# Shaping an antibody Fv against an Arm DNA-binding domain

The target was an Arm DNA-binding domain-containing protein from Pseudomonadota, and the sequence used may represent just one domain of it.

Target sequence: MLTDKACRQAKGVEKPYKLSDARGLYLYVTPTGFRSWRWKYRFAGKEKRLTFGPYPDITLAKAREQRDDAA

The binding site combined a highly charged helix at the end of this sequence with strands bearing aromatic and aliphatic side chains. The binder was an antibody Fv with a heavy chain (HC) and a light chain (LC).

Starting design: VH: EVKLVESGGGLVAPGGSLKLSCAASGFTVNDYLMSWVRQTPEKRLEWVAYILAYINVAYYPDTVKGRFTISRDNAKNTLYLQMSSLKSEDTAIYYCIRRRGSNVYWGQGTTLTVSS VL: DVLMTQTPLSLPVSLGDQASISCRSSQTLYNEDFGYQIEWYLQKPGQSPKLLIYRVSNRASGVPDRFSGSGSGTDFTLKISRVEAEDLGVYYCFQRSVELRTFGGGTKLEIK

In silico complex, binder last:
């Protein structure tokens, strides 16, 4: 499970990376340090992905709400 | 007190356009998943659109995709449904709905009739 | 699309009877993260629908305990243990397990 501290402290590195929460939600971090929420889910056996919005405008709590509403 | 008040329904000829409004009070529209659901004269319920909280990502069934657009105006705290290329099958009561998880609130509805 | 088939379409009862309404989906609705996102609604005459049951079996706030939901896979059931006059109306099942949400066709609960 992700924490607010981990989201706030996430920094850009050479390659983009992700910080996983739960139930398919993760924070995507670009090399420039841009952070955005993505949600990975399965439909009809296929993996799909949604982008929820930028951190910190969308907080961890708000992103979790979006995931649960979209489910 | 949470309120959802739909308006803008009426009588429209086939092929016409109409924009429904849902004025919200007691909460901020942008903070919730918002939906439109319609009820046909045969009493069937059909989901027709939803828009995610905080971002302009929307979903539609194939029956209305390309003809209907859900949107919101945060300054007016209002949800919209823009409808075009209307067909007789679109005749229904249109409900505005607020969702937060399993907490669901329905408006009272506004009626669209598509007839010659 | 996921088809939700409700039976019966009309359910005449006497007050105090038990009522049972079935909803069947055209495919399994299980999600490993969220389980089954099945909801039941009651629409009384002249009103908008109101949520009764969420996630198959959880009663919404203020819903009497004579209402119960159950099911898994493709088969879901709403039961009313003792029908009261305020329970009359049209019942709908609803799935939001996939992005394309769908309702059942409705079951009218009415007095014999």
């Amino acid at each position: 499970m992700l924490t607010d501290k981990a989201c706030r402290q996430a920094k850009g590195v050479e390659k983009p990376y992700k910080l996983s929460d739960a139930r398919g939600l993760y924070l995507y971090v670009t090399p420039t340090g841009f952070r955005s929420w993505r949600w990975k889910y399965r439909f009809a056996g296929k993996e799909k992905r949604l982008t929820f919005g930028p951190y910190p405008d969308i907080t961890l709590a708000k992103a979790r709400e979006q995931r649960d509403d979209a489910a | 007190e949470v309120k959802l008040v739909e308006s803008g329904g009426g009588l429209v000829a086939p092929g016409g356009s109409l924009k429904l409004s849902c004025a919200a009070s007691g909460f901020t529209v942008n903070d919730y998943l918002m939906s439109w659901v319609r009820q046909t004269p045969e009493k069937r319920l059909e989901w027709v659109a939803y828009i995610l909280a905080y971002i302009n990502v929307a979903y539609y069934p194939d029956t209305v995709k390309g003809r209907f657009t859900i949107s919101r105006d945060n300054a007016k705290n209002t949800l919209y449904l823009q409808m075009s290329s209307l067909k007789s099958e679109d005749t229904a009561i249109y409900y505005c709905i607020r969702r937060r998880g399993s907490n669901v609130y329905w408006g009272q509805g506004t009626t669209l009739t598509v007839s010659s | 699309d996921v088809l939700m088939t409700q039976t019966p379409l009309s359910l005449p009862v006497s007050l105090g009877d038990q009522a049972s309404i079935s909803c069947r989906s055209s495919q399994t609705l299980y999600n490993e993260d969220f389980g089954y996102q099945i909801e039941w609604y009651l629409q009384k005459p002249g009103q908008s629908p109101k949520l009764l049951i969420y996630r198959v079996s959880n009663r919404a706030s203020g819903v009497p305990d004579r209402f119960s939901g159950s099911g898994s896979g493709t088969d879901f059931t709403l039961k009313i243990s003792r029908v009261e006059a305020e329970d009359l109306g049209v019942y709908y099942c609803f799935q939001r397990s996939v992005e394309l949400r769908t309702f059942g066709g409705g079951t009218k609960l009415e007095i014999k």

Numbering is sequential along each chain; antibody residues carry HC or LC, and unprefixed residues belong to the target. Initially, CDR-H3 met E65 and D69 on the helix, CDR-H2 reached L50, F52 and Q66, and the LC loops contacted R23, W39, Y41, F43 and the target's last residues. Each variant was built on and compared with the baseline, the best design up to that point. All structures and binding outcomes were computed, with nothing measured experimentally.

## 1. HC R100Y and LC R101H

If HC R100Y and LC R101H were made together, the baseline was predicted to remain by far the better binder. In CDR-H3, HC R100 had formed salt bridges with E65 and D69, while LC R101 in CDR-L3 had hydrogen-bonded to the A70 backbone. The variant could not be placed reliably on the target. Removing two positive charges beside an acidic helix was a plausible cause, though neither substitution could be blamed individually.

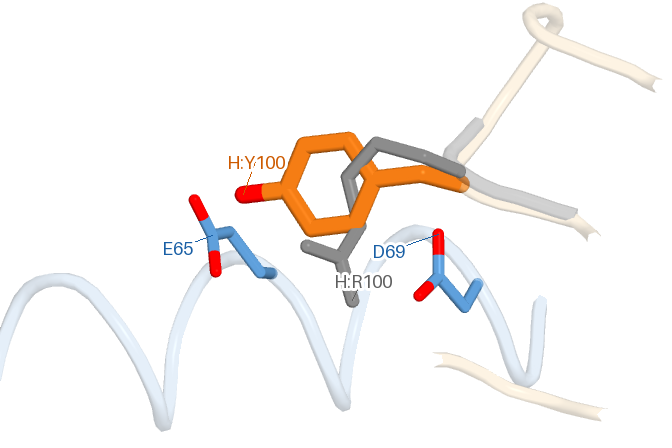
HC R100Y is overlaid on the earlier pose, with the old side chain gray, the new one orange and target E65 and D69 blue. Each close-up shows one of several predicted models, with close polar atoms joined by dashes; the text goes by what most predictions agree on, which may be fewer bonds.

## 2. HC D31E

Grafting HC D31E onto the baseline improved its predicted grip on the target. This CDR-H1 substitution kept the negative charge and added one methylene group. Neither side chain made a lasting target contact, and LC R96 lost its hydrogen bond to the A71 backbone, so the contacts did not explain the gain. HC D31E was carried forward.

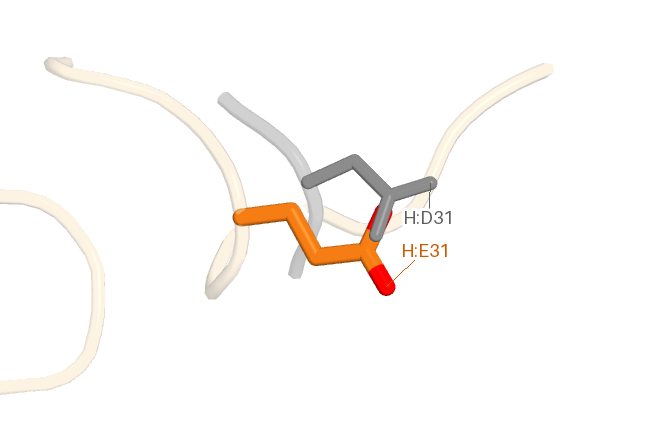
HC D31E is shown with no target residue close enough to draw.

## 3. HC L33I

In the presence of HC L33I, modelled binding appeared greatly diminished. The CDR-H1 leucine had rested against D69, whereas the variant had no dependable binding pose. Isoleucine matches leucine in size but branches nearer the backbone, which suggested that shape mattered here. The leucine stayed.

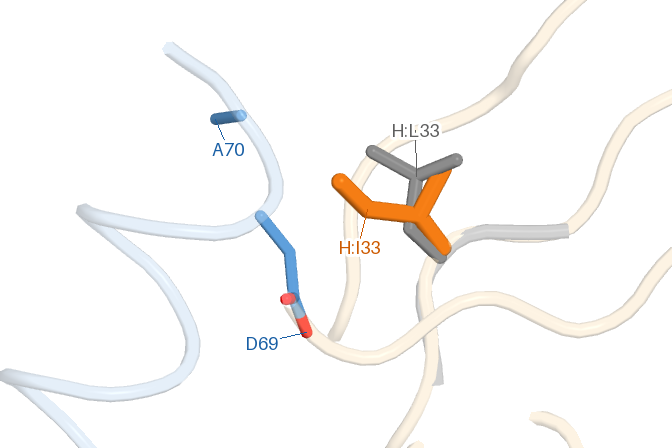
HC L33I is overlaid on the earlier pose beside target D69 and A70.

## 4. HC Y54P and HC R100Y

If HC Y54P and HC R100Y went ahead, the baseline was expected to bind far better than the variant. HC Y54 in CDR-H2 had lain against I58 and Q66, and HC R100 had paired with E65 and D69. No convincing complex emerged, and the pair was dropped. Proline's backbone constraint, the missing ring or the lost charge could each have contributed.

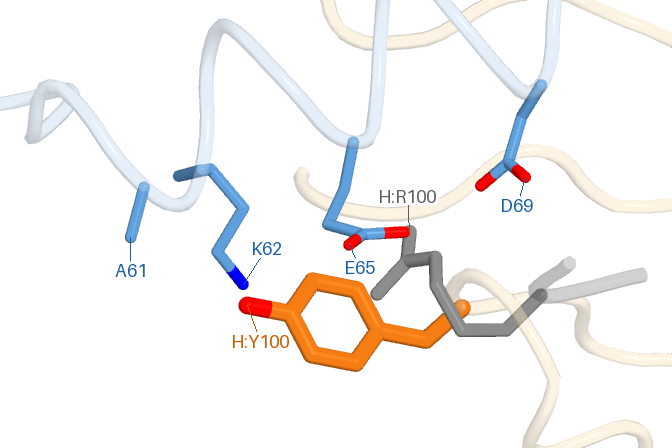
HC R100Y is shown with target A61, K62, E65 and D69.

## 5. HC L33F

Grafting HC L33F onto the baseline loosened its predicted grip. Phenylalanine still touched D69, but the salt bridge from HC R100 to D69 disappeared, as did hydrogen bonds from HC Y59 to Y41 and LC D33 to R23. The larger ring probably disturbed the fit, and it was not kept.

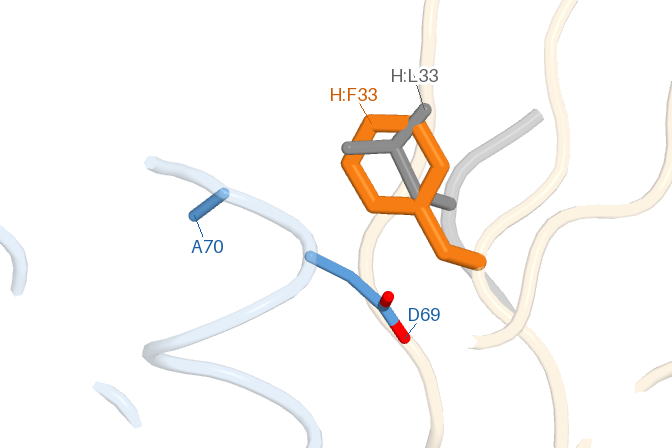
HC L33F is shown beside target D69 and A70.

## 6. LC D33Q

With LC D33Q present, computed binding appeared essentially unaffected. The CDR-L1 aspartate had contacted R23 through packing and a backbone hydrogen bond. Glutamine kept the packing and bonded to the backbones of R23 and K40. A new hydrogen bond often merely replaces one to water, which may explain the lack of gain. The baseline stood.

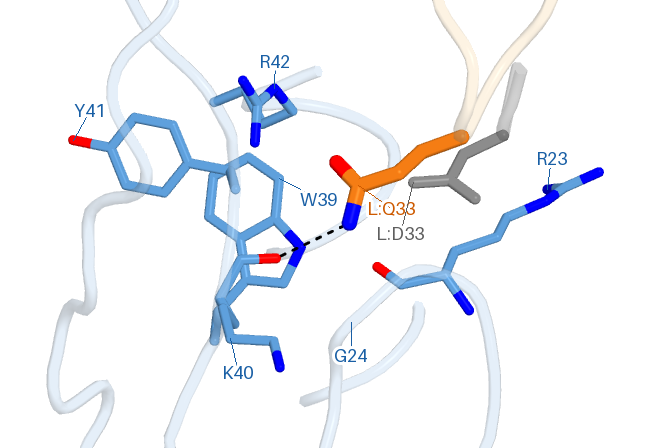
LC D33Q is shown among target R23, G24, W39, K40, Y41 and R42.

## 7. HC R100N and LC R101Y

If HC R100N and LC R101Y were combined, the baseline was predicted to be much the stronger binder. The HC arginine had bridged E65 and D69, and the LC arginine had bonded to the A71 backbone. With two neutral replacements, the pose became uncertain. Lost charge was again a likely factor, and both arginines were retained.

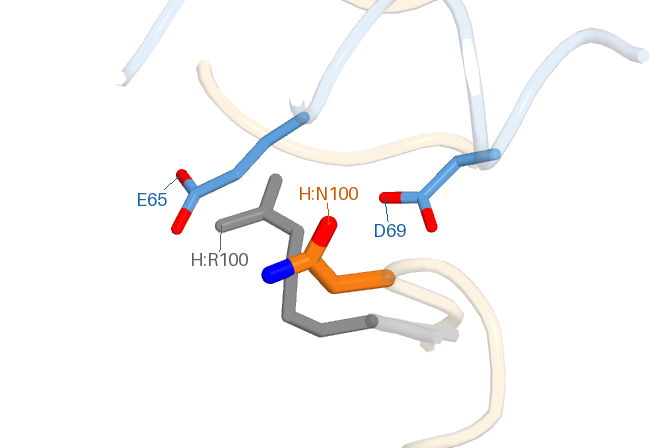
HC R100N is overlaid on the earlier pose near target E65 and D69.

## 8. LC S97D

Grafting LC S97D onto the baseline greatly improved its predicted grip. The CDR-L3 serine had made no persistent contact, whereas aspartate lay against F43. In addition, LC V98 reached W39, HC R99 reached D69, and LC R96 regained its bond to the A71 backbone. Since the aspartate formed no salt bridge with the target, the benefit may have come from better seating of the loop. This variant became the baseline.

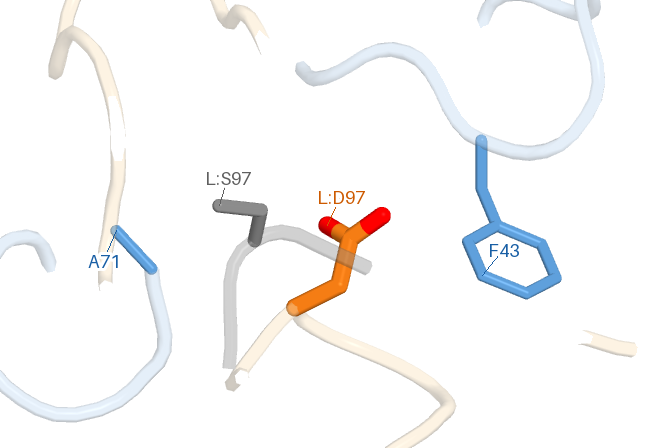
LC S97D is shown near target F43 and A71, with the old binder overlaid on the new pose.

## 9. HC L33G

In the presence of HC L33G, predicted binding fell sharply. Glycine only grazed D69, where leucine had packed, and contacts from HC R99 to D69, LC R96 to A71 and LC D97 to F43 were lost. New contacts from HC Y50 and LC Q37 did not compensate. The leucine seemed to support the surrounding interface, and it remained.

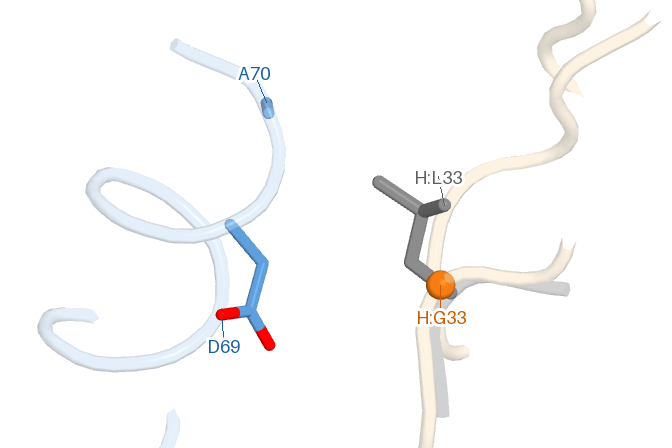
HC L33G is shown beside target D69 and A70.

## 10. HC Y54K

If HC Y54K was introduced, the baseline was expected to remain far the better binder. Tyrosine had covered I58, K62 and Q66, but lysine touched only I58. K62 gained a salt bridge with HC E31, yet also lay close to the like charge of HC R100. A narrow, flexible chain was probably a poor replacement for the broad ring, and it was rejected.

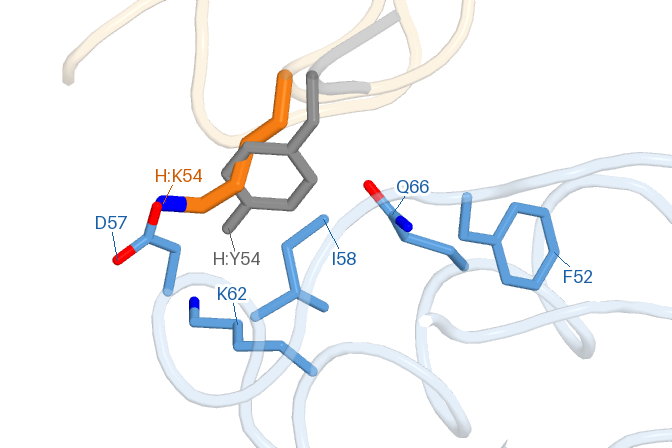
HC Y54K is shown with target F52, D57, I58, K62 and Q66.

## 11. HC R99Y

Grafting HC R99Y onto the baseline left its modelled grip about the same. This CDR-H3 arginine had leaned on D69 without a salt bridge, and tyrosine scarcely reached it. LC R96 gained a bond to the D68 backbone, while HC V57 lost contact with L50. The charge seemed dispensable here, but the substitution was not adopted.

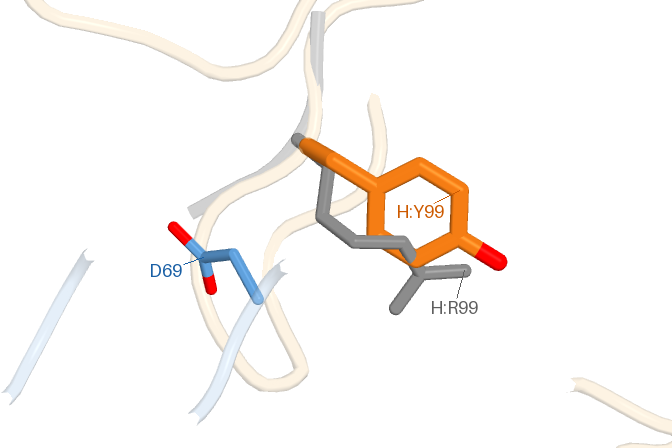
HC R99Y is shown next to target D69.

## 12. HC Y50L and HC I55S

With HC Y50L and HC I55S in CDR-H2, computed binding appeared diminished. HC Y50 had only brushed A70, while HC I55 had packed against target F52. Neither replacement held a contact, although LC V98 gained one with A71. Lost hydrophobic packing was a reasonable explanation, but the two effects were not separated. Both substitutions were discarded.

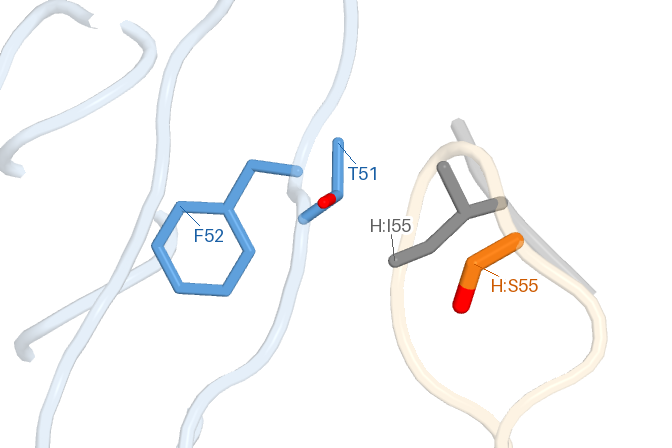
HC I55S is shown beside target T51 and F52.

## 13. LC E99F

If LC E99F went ahead, the baseline was predicted to outperform it by a wide margin. The CDR-L3 glutamate had hydrogen-bonded to Y41, formed a salt bridge with K48, and packed against both and F43. Phenylalanine kept only the Y41 packing, and hydrogen bonds from HC Y59 to Y41 and LC R101 to D69 also vanished. Though rich in aromatic residues, this patch apparently favored a carboxylate. The glutamate stayed.

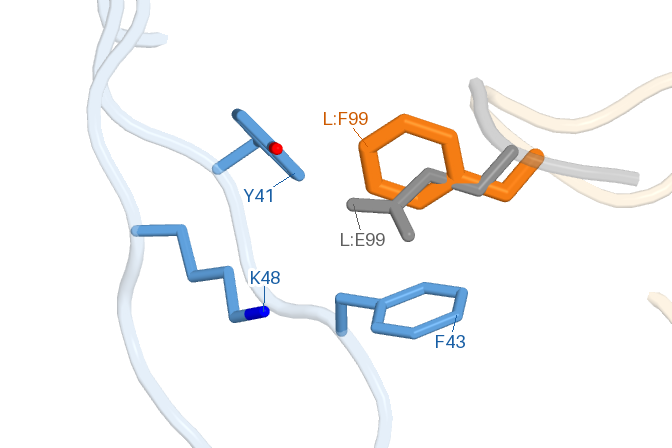
LC E99F is shown with target Y41, F43 and K48.

## 14. LC L100Y and LC R101S

Grafting LC L100Y and LC R101S onto the baseline loosened its predicted grip. In CDR-L3, tyrosine largely lost the leucine's contact with F43, and serine made none of the arginine's hydrogen bonds to the backbone of D69, A70 and A71. The pose shifted and several HC contacts were exchanged, so no single cause could be assigned. The baseline was kept.

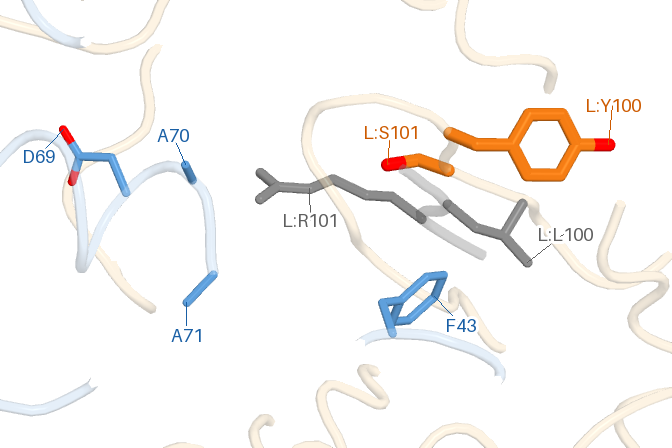
LC R101S and LC L100Y are shown near target F43, D69, A70 and A71.

## 15. HC L52F and HC G101R

In the presence of HC L52F and HC G101R, modelled binding appeared enhanced. In CDR-H2, leucine had touched only A70, whereas phenylalanine also reached target W39, L50 and F52. In CDR-H3, arginine preserved the glycine's backbone hydrogen bond to D69, packed against E65 and D68, and formed a salt bridge with D68.

HC L33 and HC Y50 also gained packing with A70, while some LC contacts lapsed. A ring suited the hydrophobic patch and a positive charge suited the acidic helix, so either or both may have helped. Both entered the baseline.

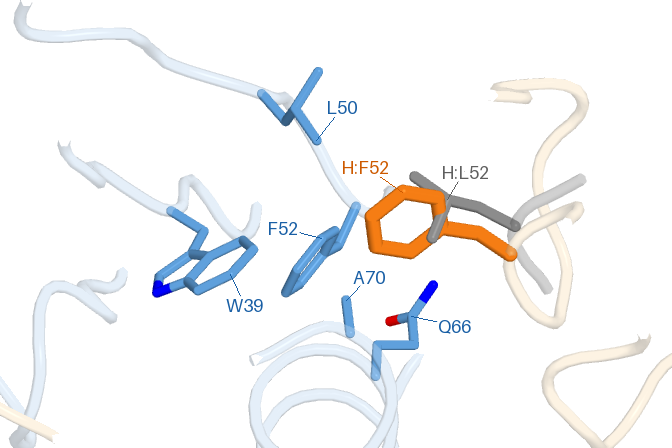
HC L52F is shown among target W39, L50, F52, Q66 and A70.

## 16. LC D33Q and LC R101H

If LC D33Q and LC R101H were paired, the variant was expected roughly to match the baseline. Glutamine again bonded to the R23 and K40 backbones, though without the aspartate's R23 packing. Histidine lost the arginine's bonds to D69 and A70. This tolerance pointed toward HC R100Y as the main problem in variant 1, although the baseline had since changed. Neither substitution was kept.

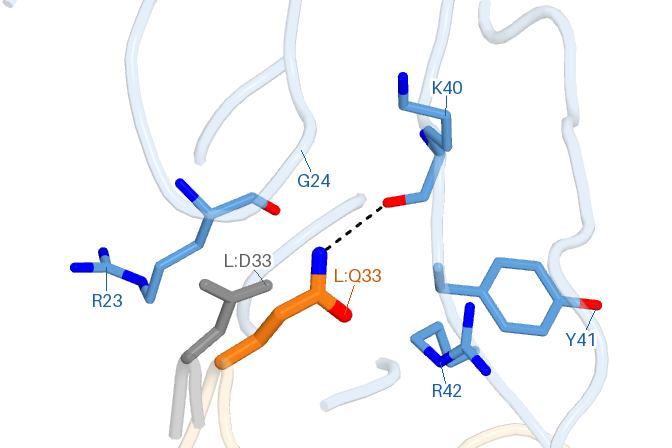
LC D33Q is shown with target R23, G24, K40, Y41 and R42.

## 17. HC L33F

Grafting HC L33F onto the updated baseline weakened its computed grip. Like leucine, the ring touched D69 and A70, but HC Y50 lost its packing with A70 and HC Y54 with Q66, despite gains nearby. As in variant 5, the salt bridge from HC R100 to D69 broke, again suggesting crowding. Leucine was retained.

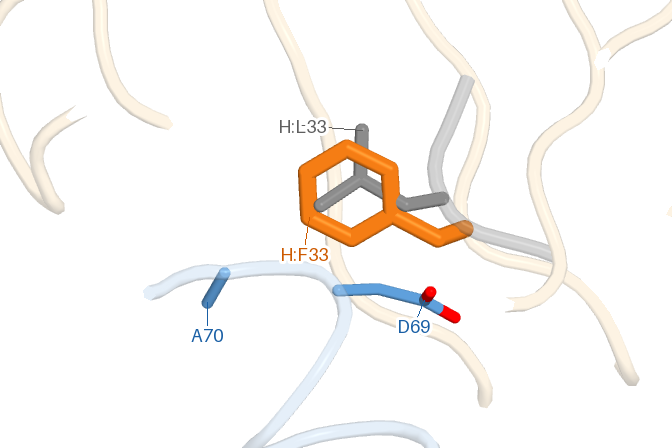
HC L33F is shown against target D69 and A70.

## 18. LC F34Y

With LC F34Y present, predicted binding appeared little changed. The CDR-L1 phenylalanine had packed against R23, W39, R67 and A71. Tyrosine packed against R23, D68 and A71 and hydrogen-bonded to R67 and D68. The polar gains may have offset the lost packing, and the baseline stood.

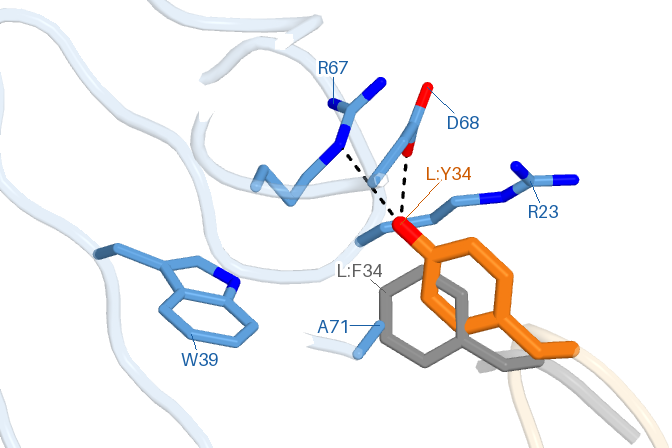
LC F34Y is shown among target R23, W39, R67, D68 and A71.

## What the target wants from a binder

The best design was variant 15, carrying HC D31E, HC L52F, HC G101R and LC S97D. It was predicted to bind far better than the starting design, with a confidently modelled interface.

Final design: VH: EVKLVESGGGLVAPGGSLKLSCAASGFTVNEYLMSWVRQTPEKRLEWVAYIFAYINVAYYPDTVKGRFTISRDNAKNTLYLQMSSLKSEDTAIYYCIRRRRSNVYWGQGTTLTVSS VL: DVLMTQTPLSLPVSLGDQASISCRSSQTLYNEDFGYQIEWYLQKPGQSPKLLIYRVSNRASGVPDRFSGSGSGTDFTLKISRVEAEDLGVYYCFQRDVELRTFGGGTKLEIK

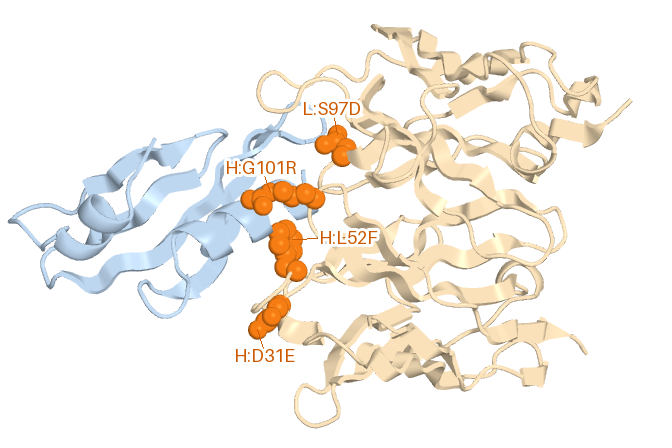
The final complex is shown with the target pale blue, the binder pale orange and side chains that differ from the start as orange spheres.

Along the acidic helix, the predictions favored arginine at HC 100, paired with E65 and D69. Every variant lacking it fared much worse, although each carried a second substitution. Beside D69 and A70, HC 33 needed leucine's size and shape. Arginine at HC 101, facing D68, and phenylalanine at HC 52, facing the hydrophobic strand residues, were favored as a pair.

Elsewhere, the predictions favored tyrosine at HC 54 across I58, K62 and Q66, aspartate at LC 97 beside F43, and glutamate at LC 99 for Y41 and K48. Hydrophobic packing at HC 55 probably contributed, and glutamate at HC 31 helped without a steady contact. HC 99, LC 33 and LC 34 tolerated the replacements tried.

The changes to avoid, on these predictions, were neutralizing HC 100, shrinking, enlarging or rebranching HC 33, replacing the HC 54 ring with lysine, and trading the LC 99 carboxylate for a nonpolar ring.